# Side-chain recognition between a nanobody and an acylphosphatase

The target, an acylphosphatase from Methanofollis: MKTIRVRVTGKVQHVGFRACTRKIATTLGIGGAVRNLQNGTVEIDATGDDAVLEKFLGMIYTCPRVVIRDLEIEDLPLSRYAEFSICRETGQ

The starting nanobody (VHH): QLQLVESGGGLVQAGGSLRLSCTASGSFNLMGWFRQGPGKEREFVAYIDYSSGSPYYADSVKGRFTISRDNAKNTLYLQMNSLKSEDTAVYYCAAHDFSTGSRRVWGKGTRVTVSS

In silico complex, binder last:
Amino acid sequence: MKTIRVRVTGKVQHVGFRACTRKIATTLGIGGAVRNLQNGTVEIDATGDDAVLEKFLGMIYTCPRVVIRDLEIEDLPLSRYAEFSICRETGQ
Amino acid sequence: QLQLVESGGGLVQAGGSLRLSCTASGSFNLMGWFRQGPGKEREFVAYIDYSSGSPYYADSVKGRFTISRDNAKNTLYLQMNSLKSEDTAVYYCAAHDFSTGSRRVWGKGTRVTVSS
Repeated sequence: MKTIRVRVTGKVQHVGFRACTRKIATTLGIGGAVRNLQNGTVEIDATGDDAVLEKFLGMIYTCPRVVIRDLEIEDLPLSRYAEFSICRETGQ
Repeated sequence: QLQLVESGGGLVQAGGSLRLSCTASGSFNLMGWFRQGPGKEREFVAYIDYSSGSPYYADSVKGRFTISRDNAKNTLYLQMNSLKSEDTAVYYCAAHDFSTGSRRVWGKGTRVTVSS
């Protein structure tokens, strides 16, 4: 079990991507959070086993209206989450 | 060093078929195909879950393209049927090794041209 941070680039904001990501993560039992960043990318923190995280990352490519150009993945210290949530930004 | 080599591209008539191959020189977890058409951004085509073998497709190719792998040959395939002119693109194989957290590898691409 590990925690990863994923930076998603492409046409990924204001197209329903965060809602789609949360739905996929909830179906897979992944805890974490997703948020829009000011530079137009989306950041995802996710905790799970390697096989489940691999499936999660594959499935987010299929979100409707979303165009993913790249994923950058980094390991974080293990963090546990009760659920997967959308983090709303307050201002800039 | 992880390397990806694509092959199988070429010129084909609309309605025809091609099979692309991608051979990897090392180990990785996430494999898929992307494409970039003339004057367009790179877009996702298909991904296969290494662990389960479950395939995922972009809406634009569902029912026409099939992704598969041969683990013995460390090779990823993309069978492309019922090709359309809008499928004309350079097709790239891509891999992540998310066990290392940041390693994204692209192949050099193979050109597919669909003529009417």

The site combines a target helix, carrying E54, G58, M59 and Y61, with a strand where acidic D70 and E72 alternate with hydrophobic L71 and I73. Binder residues F34 and F44 rest against target Y61.

Structures and outcomes alike come from computation, not from an assay. Numbering is sequential along each chain and follows no antibody scheme. Each round edits the best binder so far, called the working design.

## 1. D49->H and G101->N

Binder D49 lies against target K55, near the like charge of E54, while binder G101 grazes target I73 and D75. The variant is predicted to bind less avidly than the working design and is dropped. It has no reliable pose, so neither substitution can be singled out.

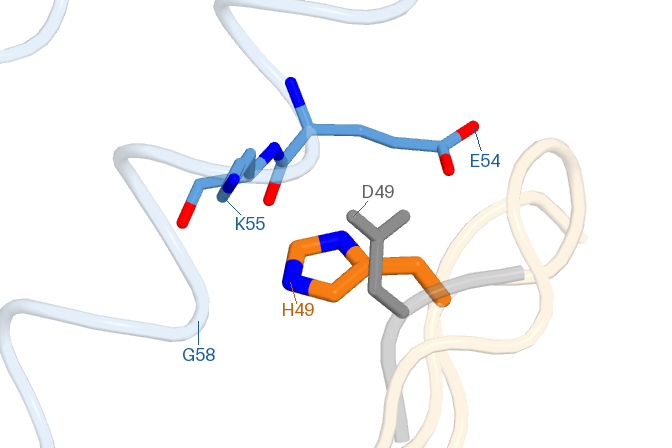
D49->H, with the old side chain gray, the new one orange, and target E54, K55 and G58 blue. Here and below, any dashes link polar atoms that lie close in one sampled model; only those that persist from model to model count as bonds in the text.

## 2. H96->V and G101->T

Binder H96 rests on target I73, which binder G101 also brushes. In this model, the edits appear to leave the binder worse at binding, and neither is kept. The new contacts are uncertain. Both rounds so far remove G101, whose small size or backbone flexibility may matter.

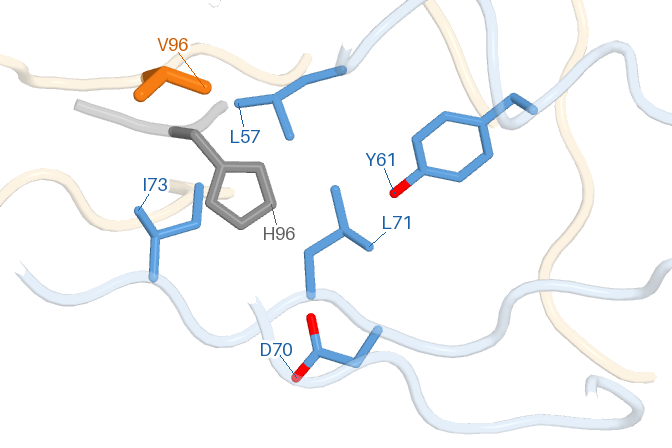
H96->V with target Y61, L71 and I73.

## 3. D49->A and S102->F

Binder D49 sits near target E54, and binder S102 shares a backbone hydrogen bond with target I73. Predicted affinity stands above that of the working design, so both edits are carried forward.

A49 packs against target E54, which also gains contacts from binder L30 and the S51 backbone. Binder R42 bonds to the backbone of target R69. Since F102 has no lasting contact, relief of charge repulsion is a plausible reason, though the edits are not tested apart.

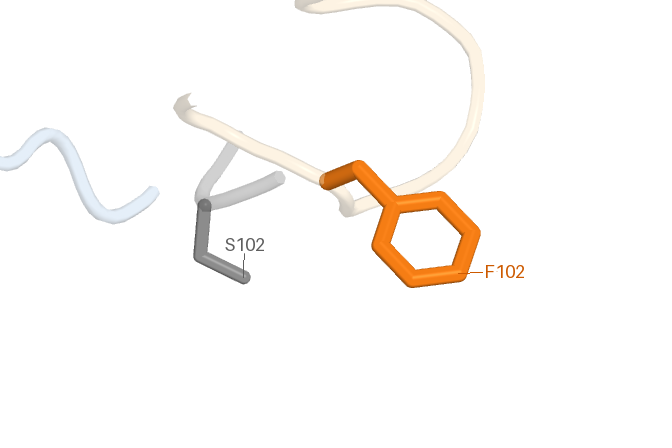
S102->F, with the old binder superimposed on the new pose.

## 4. F98->Q and R103->F

Binder F98 lies against target D50, E54 and L57, its backbone bonding to target K2. Binder R103 only skims target I73. The pair likely makes a far poorer binder and is discarded. No dependable pose emerges, but polar glutamine would probably replace the ring's broad packing badly.

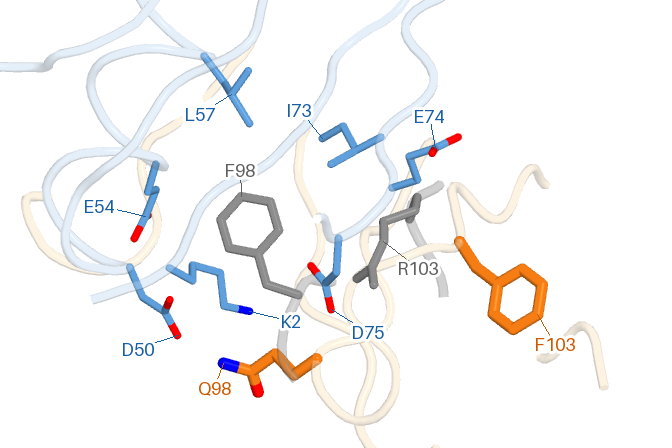
F98->Q and R103->F laid onto the earlier pose, with target D50, E54, L57 and I73.

## 5. Y56->I and R103->K

Binder Y56 covers target G58, M59 and T62, while binder R103 lightly touches target I73. The modeled complex suggests looser binding, and the working design stands. Placement is uncertain, but a flat ring may fit over the helix's glycine better than a branched chain does.

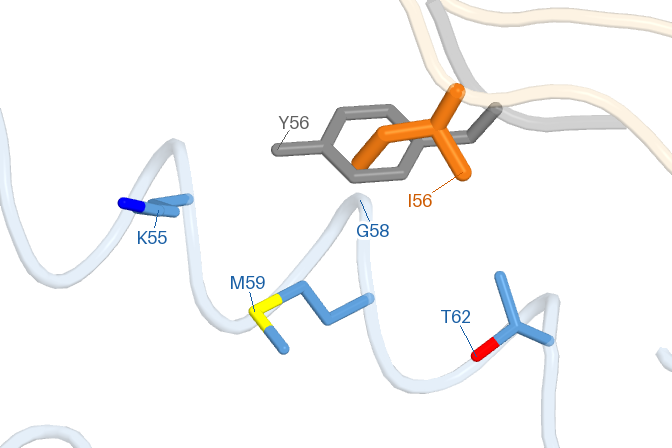
Y56->I with target G58, M59 and T62.

## 6. F98->L and R104->P

Binder F98 packs against the target helix, and binder R104 forms salt bridges with target D70 and E72. The mutant is expected to bind less avidly and is set aside. Its contacts are unresolved. Leucine offers less surface than phenylalanine, and proline constrains the backbone, so either could contribute.

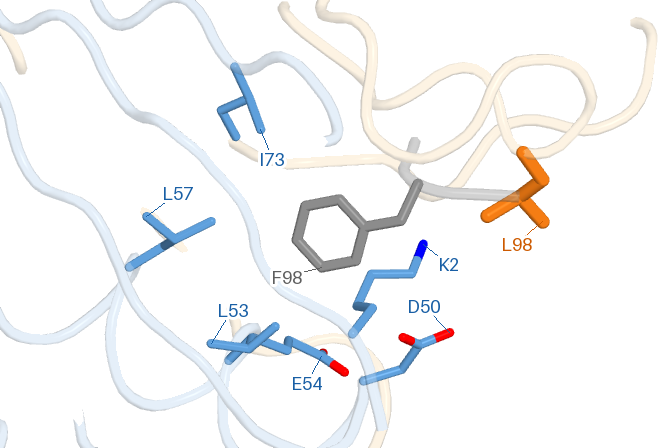
F98->L laid onto the earlier pose, with target L53, L57 and I73.

## 7. Y50->H and Y56->V

The backbone of binder Y50 bonds to target E54, while binder Y56 lies over target G58, M59 and T62. This variant is predicted to bind less avidly and is not retained. Although no pose is trustworthy, valine may be too short to cover that patch.

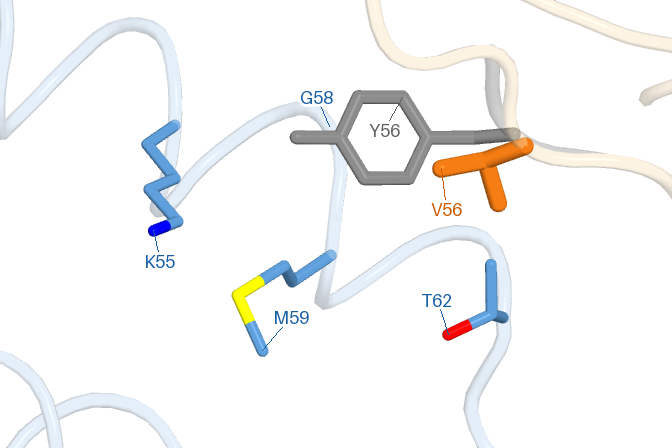
Y56->V laid onto the earlier pose, with target G58, M59 and T62.

## 8. Y47->F and H96->S

Binder Y47 leans on target Y61. Binder H96 hydrogen-bonds to the same tyrosine and touches target L71 and I73. In this model, binding appears much worse, and the edits are dropped. The geometry is unsettled, but small, polar serine could leave the strand's hydrophobic residues uncovered.

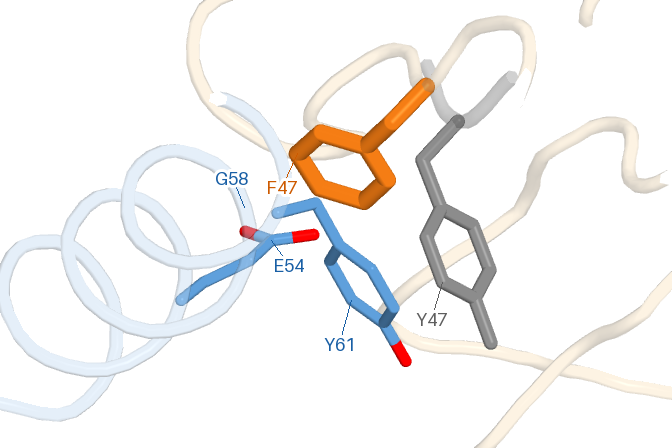
Y47->F with target E54, G58 and Y61.

## 9. S51->K and R103->E

Binder S51 holds target E54 through both backbone and hydroxyl, while binder R103 grazes target I73. Computed affinity falls far below that of the working design, which stays. No clear pose results. Lysine may not reproduce serine's short-range bonding, and glutamate may be repelled by the acidic strand.

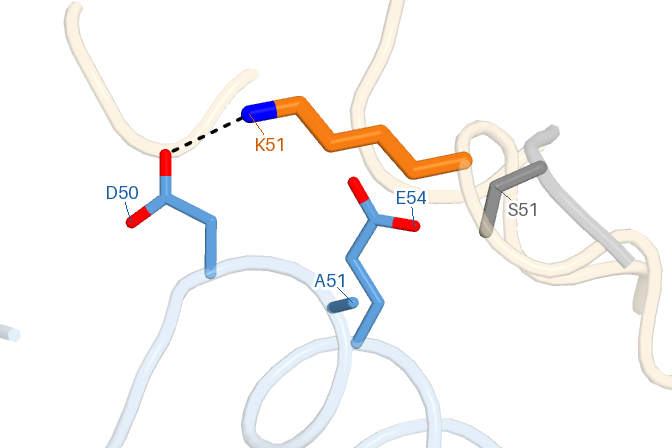
S51->K with target D50, A51 and E54.

## 10. Y47->P and S51->A

Binder Y47 contacts target Y61, and binder S51 bonds to target E54. The result is likely a much poorer binder and is not kept. It cannot be placed reliably. Alanine lacks the bonding hydroxyl, while proline removes an aromatic ring and may distort the nanobody's framework.

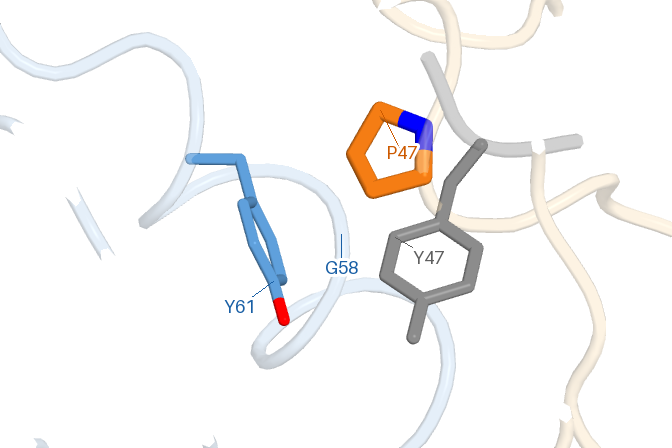
Y47->P with target G58 and Y61.

## 11. S51->D and R104->A

Binder S51 engages target E54, and binder R104 pairs with target D70 and E72. Modeling suggests much looser binding, so the working design is unchanged. The contacts are undetermined, but adding an acid while removing a base plausibly increases repulsion from this acidic site.

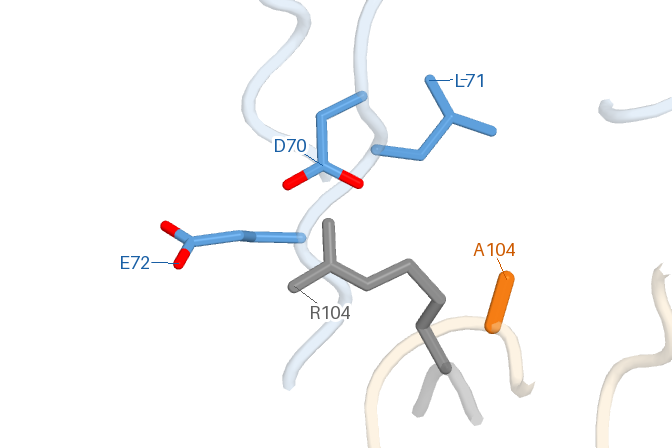
R104->A with target D70, L71 and E72.

## 12. Y50->K and Y56->L

Binder Y50 offers its backbone to target E54, and binder Y56 spans target G58, M59 and T62. The mutant is expected to bind far less avidly and is discarded. Without a dependable pose the cause stays open, although every aliphatic replacement of Y56 has accompanied a loss.

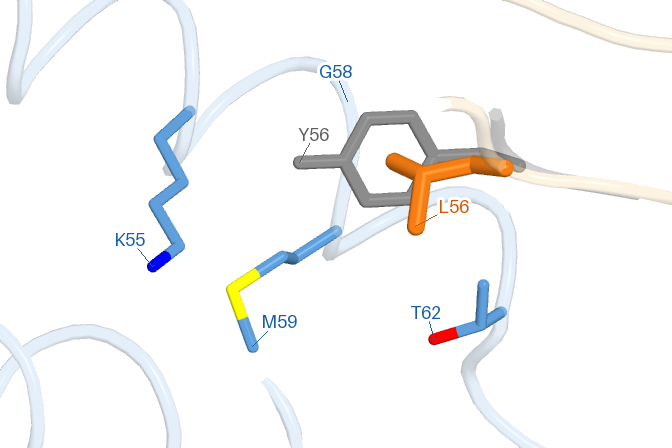
Y56->L with target G58, M59 and T62.

## 13. N29->H and Y56->E

Binder N29 touches target E54, while binder Y56 rests farther along the same helix. The variant is predicted to bind less avidly and goes no further. Its position is uncertain, but charged glutamate seems a poor partner for target G58 and M59.

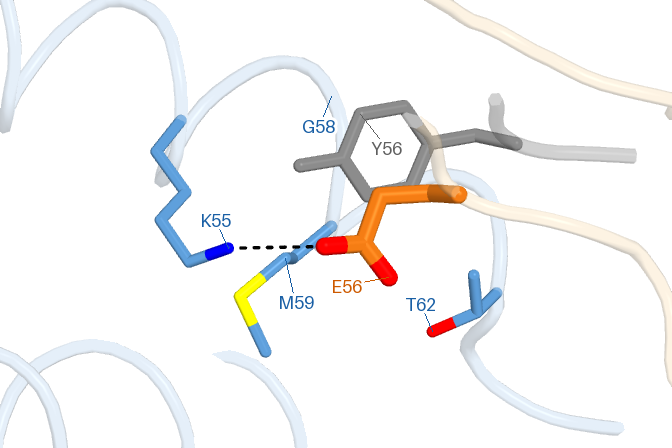
Y56->E with target K55, G58 and M59.

## 14. N29->D and R103->W

Binder N29 lies against target E54, and binder R103 just reaches target I73. In this model, the edits appear to leave binding far weaker, and both are dropped. No firm contacts can be read. Aspartate may create repulsion beside E54, and tryptophan's bulk could add to the cost.

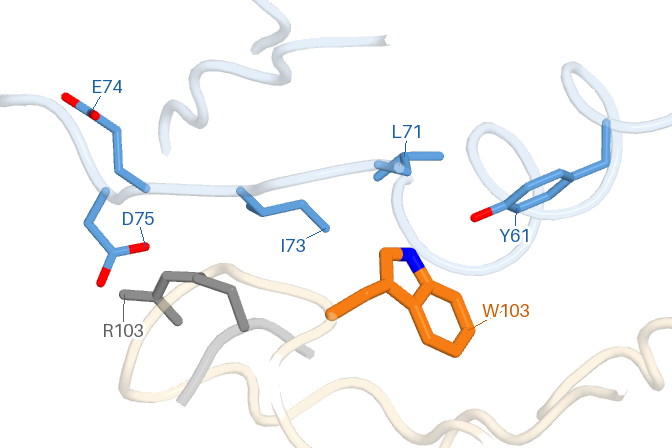
R103->W laid onto the earlier pose, with target I73, E74 and D75.

## 15. H96->I and R104->Q

Binder H96 bonds to target Y61 and rests on L71 and I73. Binder R104 forms salt bridges with target D70 and E72. Predicted affinity stands far above that of the working design, and this variant takes its place.

I96 touches its predecessor's partners only lightly. Q104 now supplies the hydrogen bond to target Y61 and pairs backbone to backbone with target L71. Elsewhere, binder R103 gains a salt bridge with target D70, binder N29 bonds to target E54, and binder S51 meets target A51, while binder R42 releases target R69. The edits may cooperate, with glutamine assuming the polar role that isoleucine cannot fill.

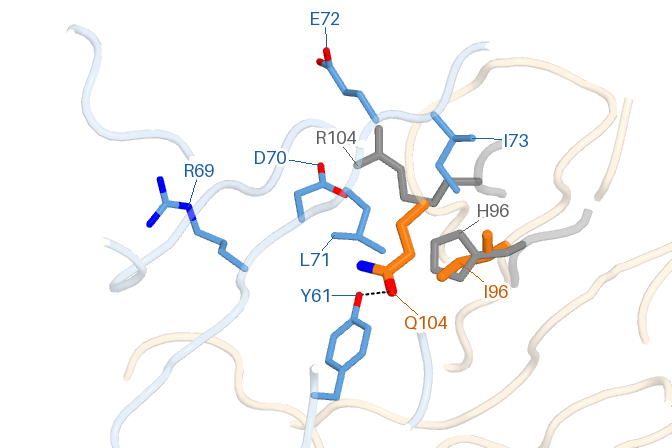
H96->I and R104->Q with target Y61, D70, L71 and I73.

## 16. Y56->L and I96->Y

Binder Y56 now covers target G58 and M59, and binder I96 brushes target Y61, L71 and I73. The pair likely gives a far poorer binder and is set aside. The pose is unresolved. Besides the loss of the ring at 56, tyrosine at 96 may crowd the strand.

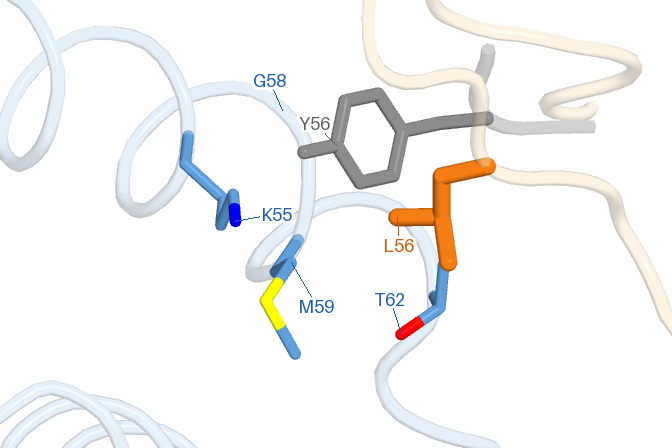
Y56->L with target K55, G58 and M59.

## 17. L30->Q and Y56->F

Binder L30 contacts target L57, and binder Y56 contacts target G58 and M59. Modeling suggests greatly loosened binding, and neither edit is kept. No reliable pose shows why. Glutamine may spoil a hydrophobic contact, or the tyrosine's hydroxyl may matter along with its ring.

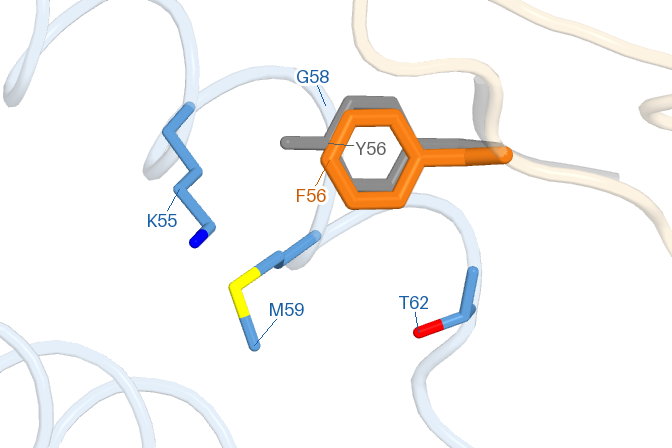
Y56->F with target G58, M59 and T62.

## 18. D97->T and R103->K

Binder D97 has no persistent partner on the target, while binder R103 forms salt bridges with target D70 and E72. The mutant is expected to bind more avidly and becomes the working design.

T97 grazes target I73, and K103 rests on target E72 without either salt bridge. These contacts do not explain the gain, though removing a negative charge near an acidic surface may help.

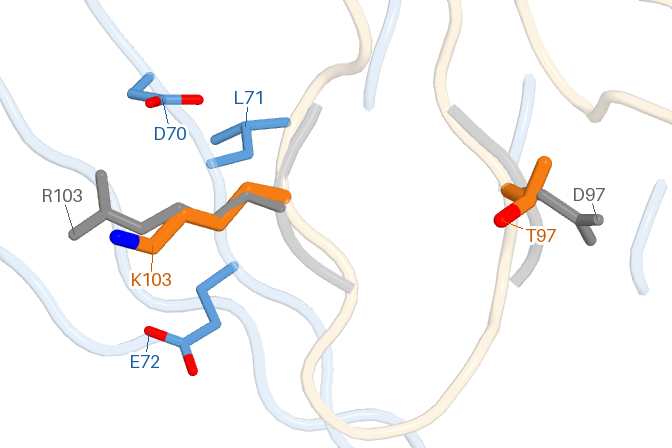
D97->T and R103->K with target D70, L71 and E72.

## 19. N29->K and F102->I

Binder N29 hydrogen-bonds to target E54, and binder F102 now pairs with the backbone of target I73. The variant is predicted to bind less avidly and is not adopted.

K29 gains a salt bridge with target D50 and still touches E54, but loses the hydrogen bond. I102 merely skims target L71, E72 and I73. The new charge pair apparently fails to repay the lost bonds.

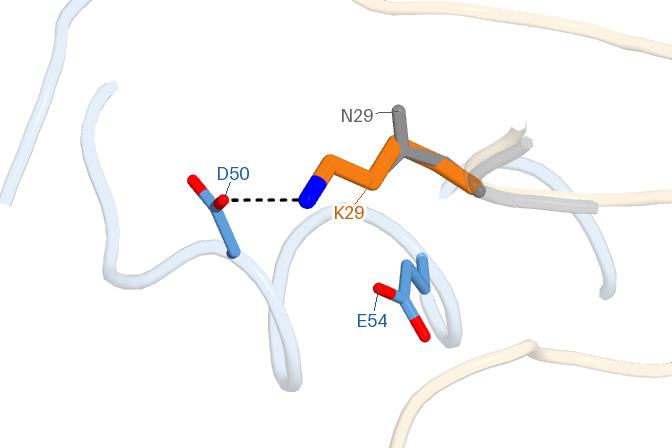
N29->K with target D50 and E54.

## The resulting design and its lessons

The best design comes from round 18. It carries D49->A, H96->I, D97->T, S102->F, R103->K and R104->Q, and is predicted to bind far better than the start.

Its sequence: QLQLVESGGGLVQAGGSLRLSCTASGSFNLMGWFRQGPGKEREFVAYIAYSSGSPYYADSVKGRFTISRDNAKNTLYLQMNSLKSEDTAVYYCAAITFSTGFKQVWGKGTRVTVSS

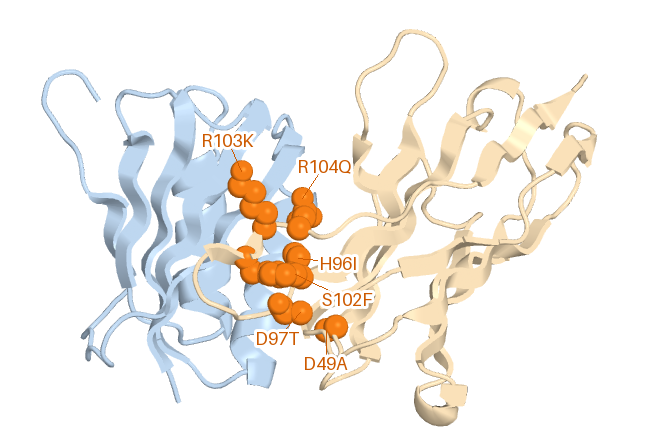
The final complex, with the target pale blue, the binder pale orange, and side chains that differ from the start as orange spheres.

Because the edits come in pairs, preferences at single positions are inferences. Along the target helix, the predictions favor neutral hydrogen-bond donors around E54, supplied by binder N29, S51 and the Y50 backbone, with a small, uncharged residue at 49. They also favor broad packing: binder L30 and F98 on target L57, binder Y56 over target G58 and M59, and binder F34, F44 and Y47 around target Y61.

Along the strand, they favor backbone pairing, from binder G101 and F102 to target I73 and from binder Q104 to target L71. That glutamine also bonds to target Y61 and D70, while isoleucine at binder position 96 packs against target L71.

The predictions argue against placing acids near target E54, replacing binder Y56, F98, S51 or G101, and giving up well-placed hydrogen bonds for an extra salt bridge.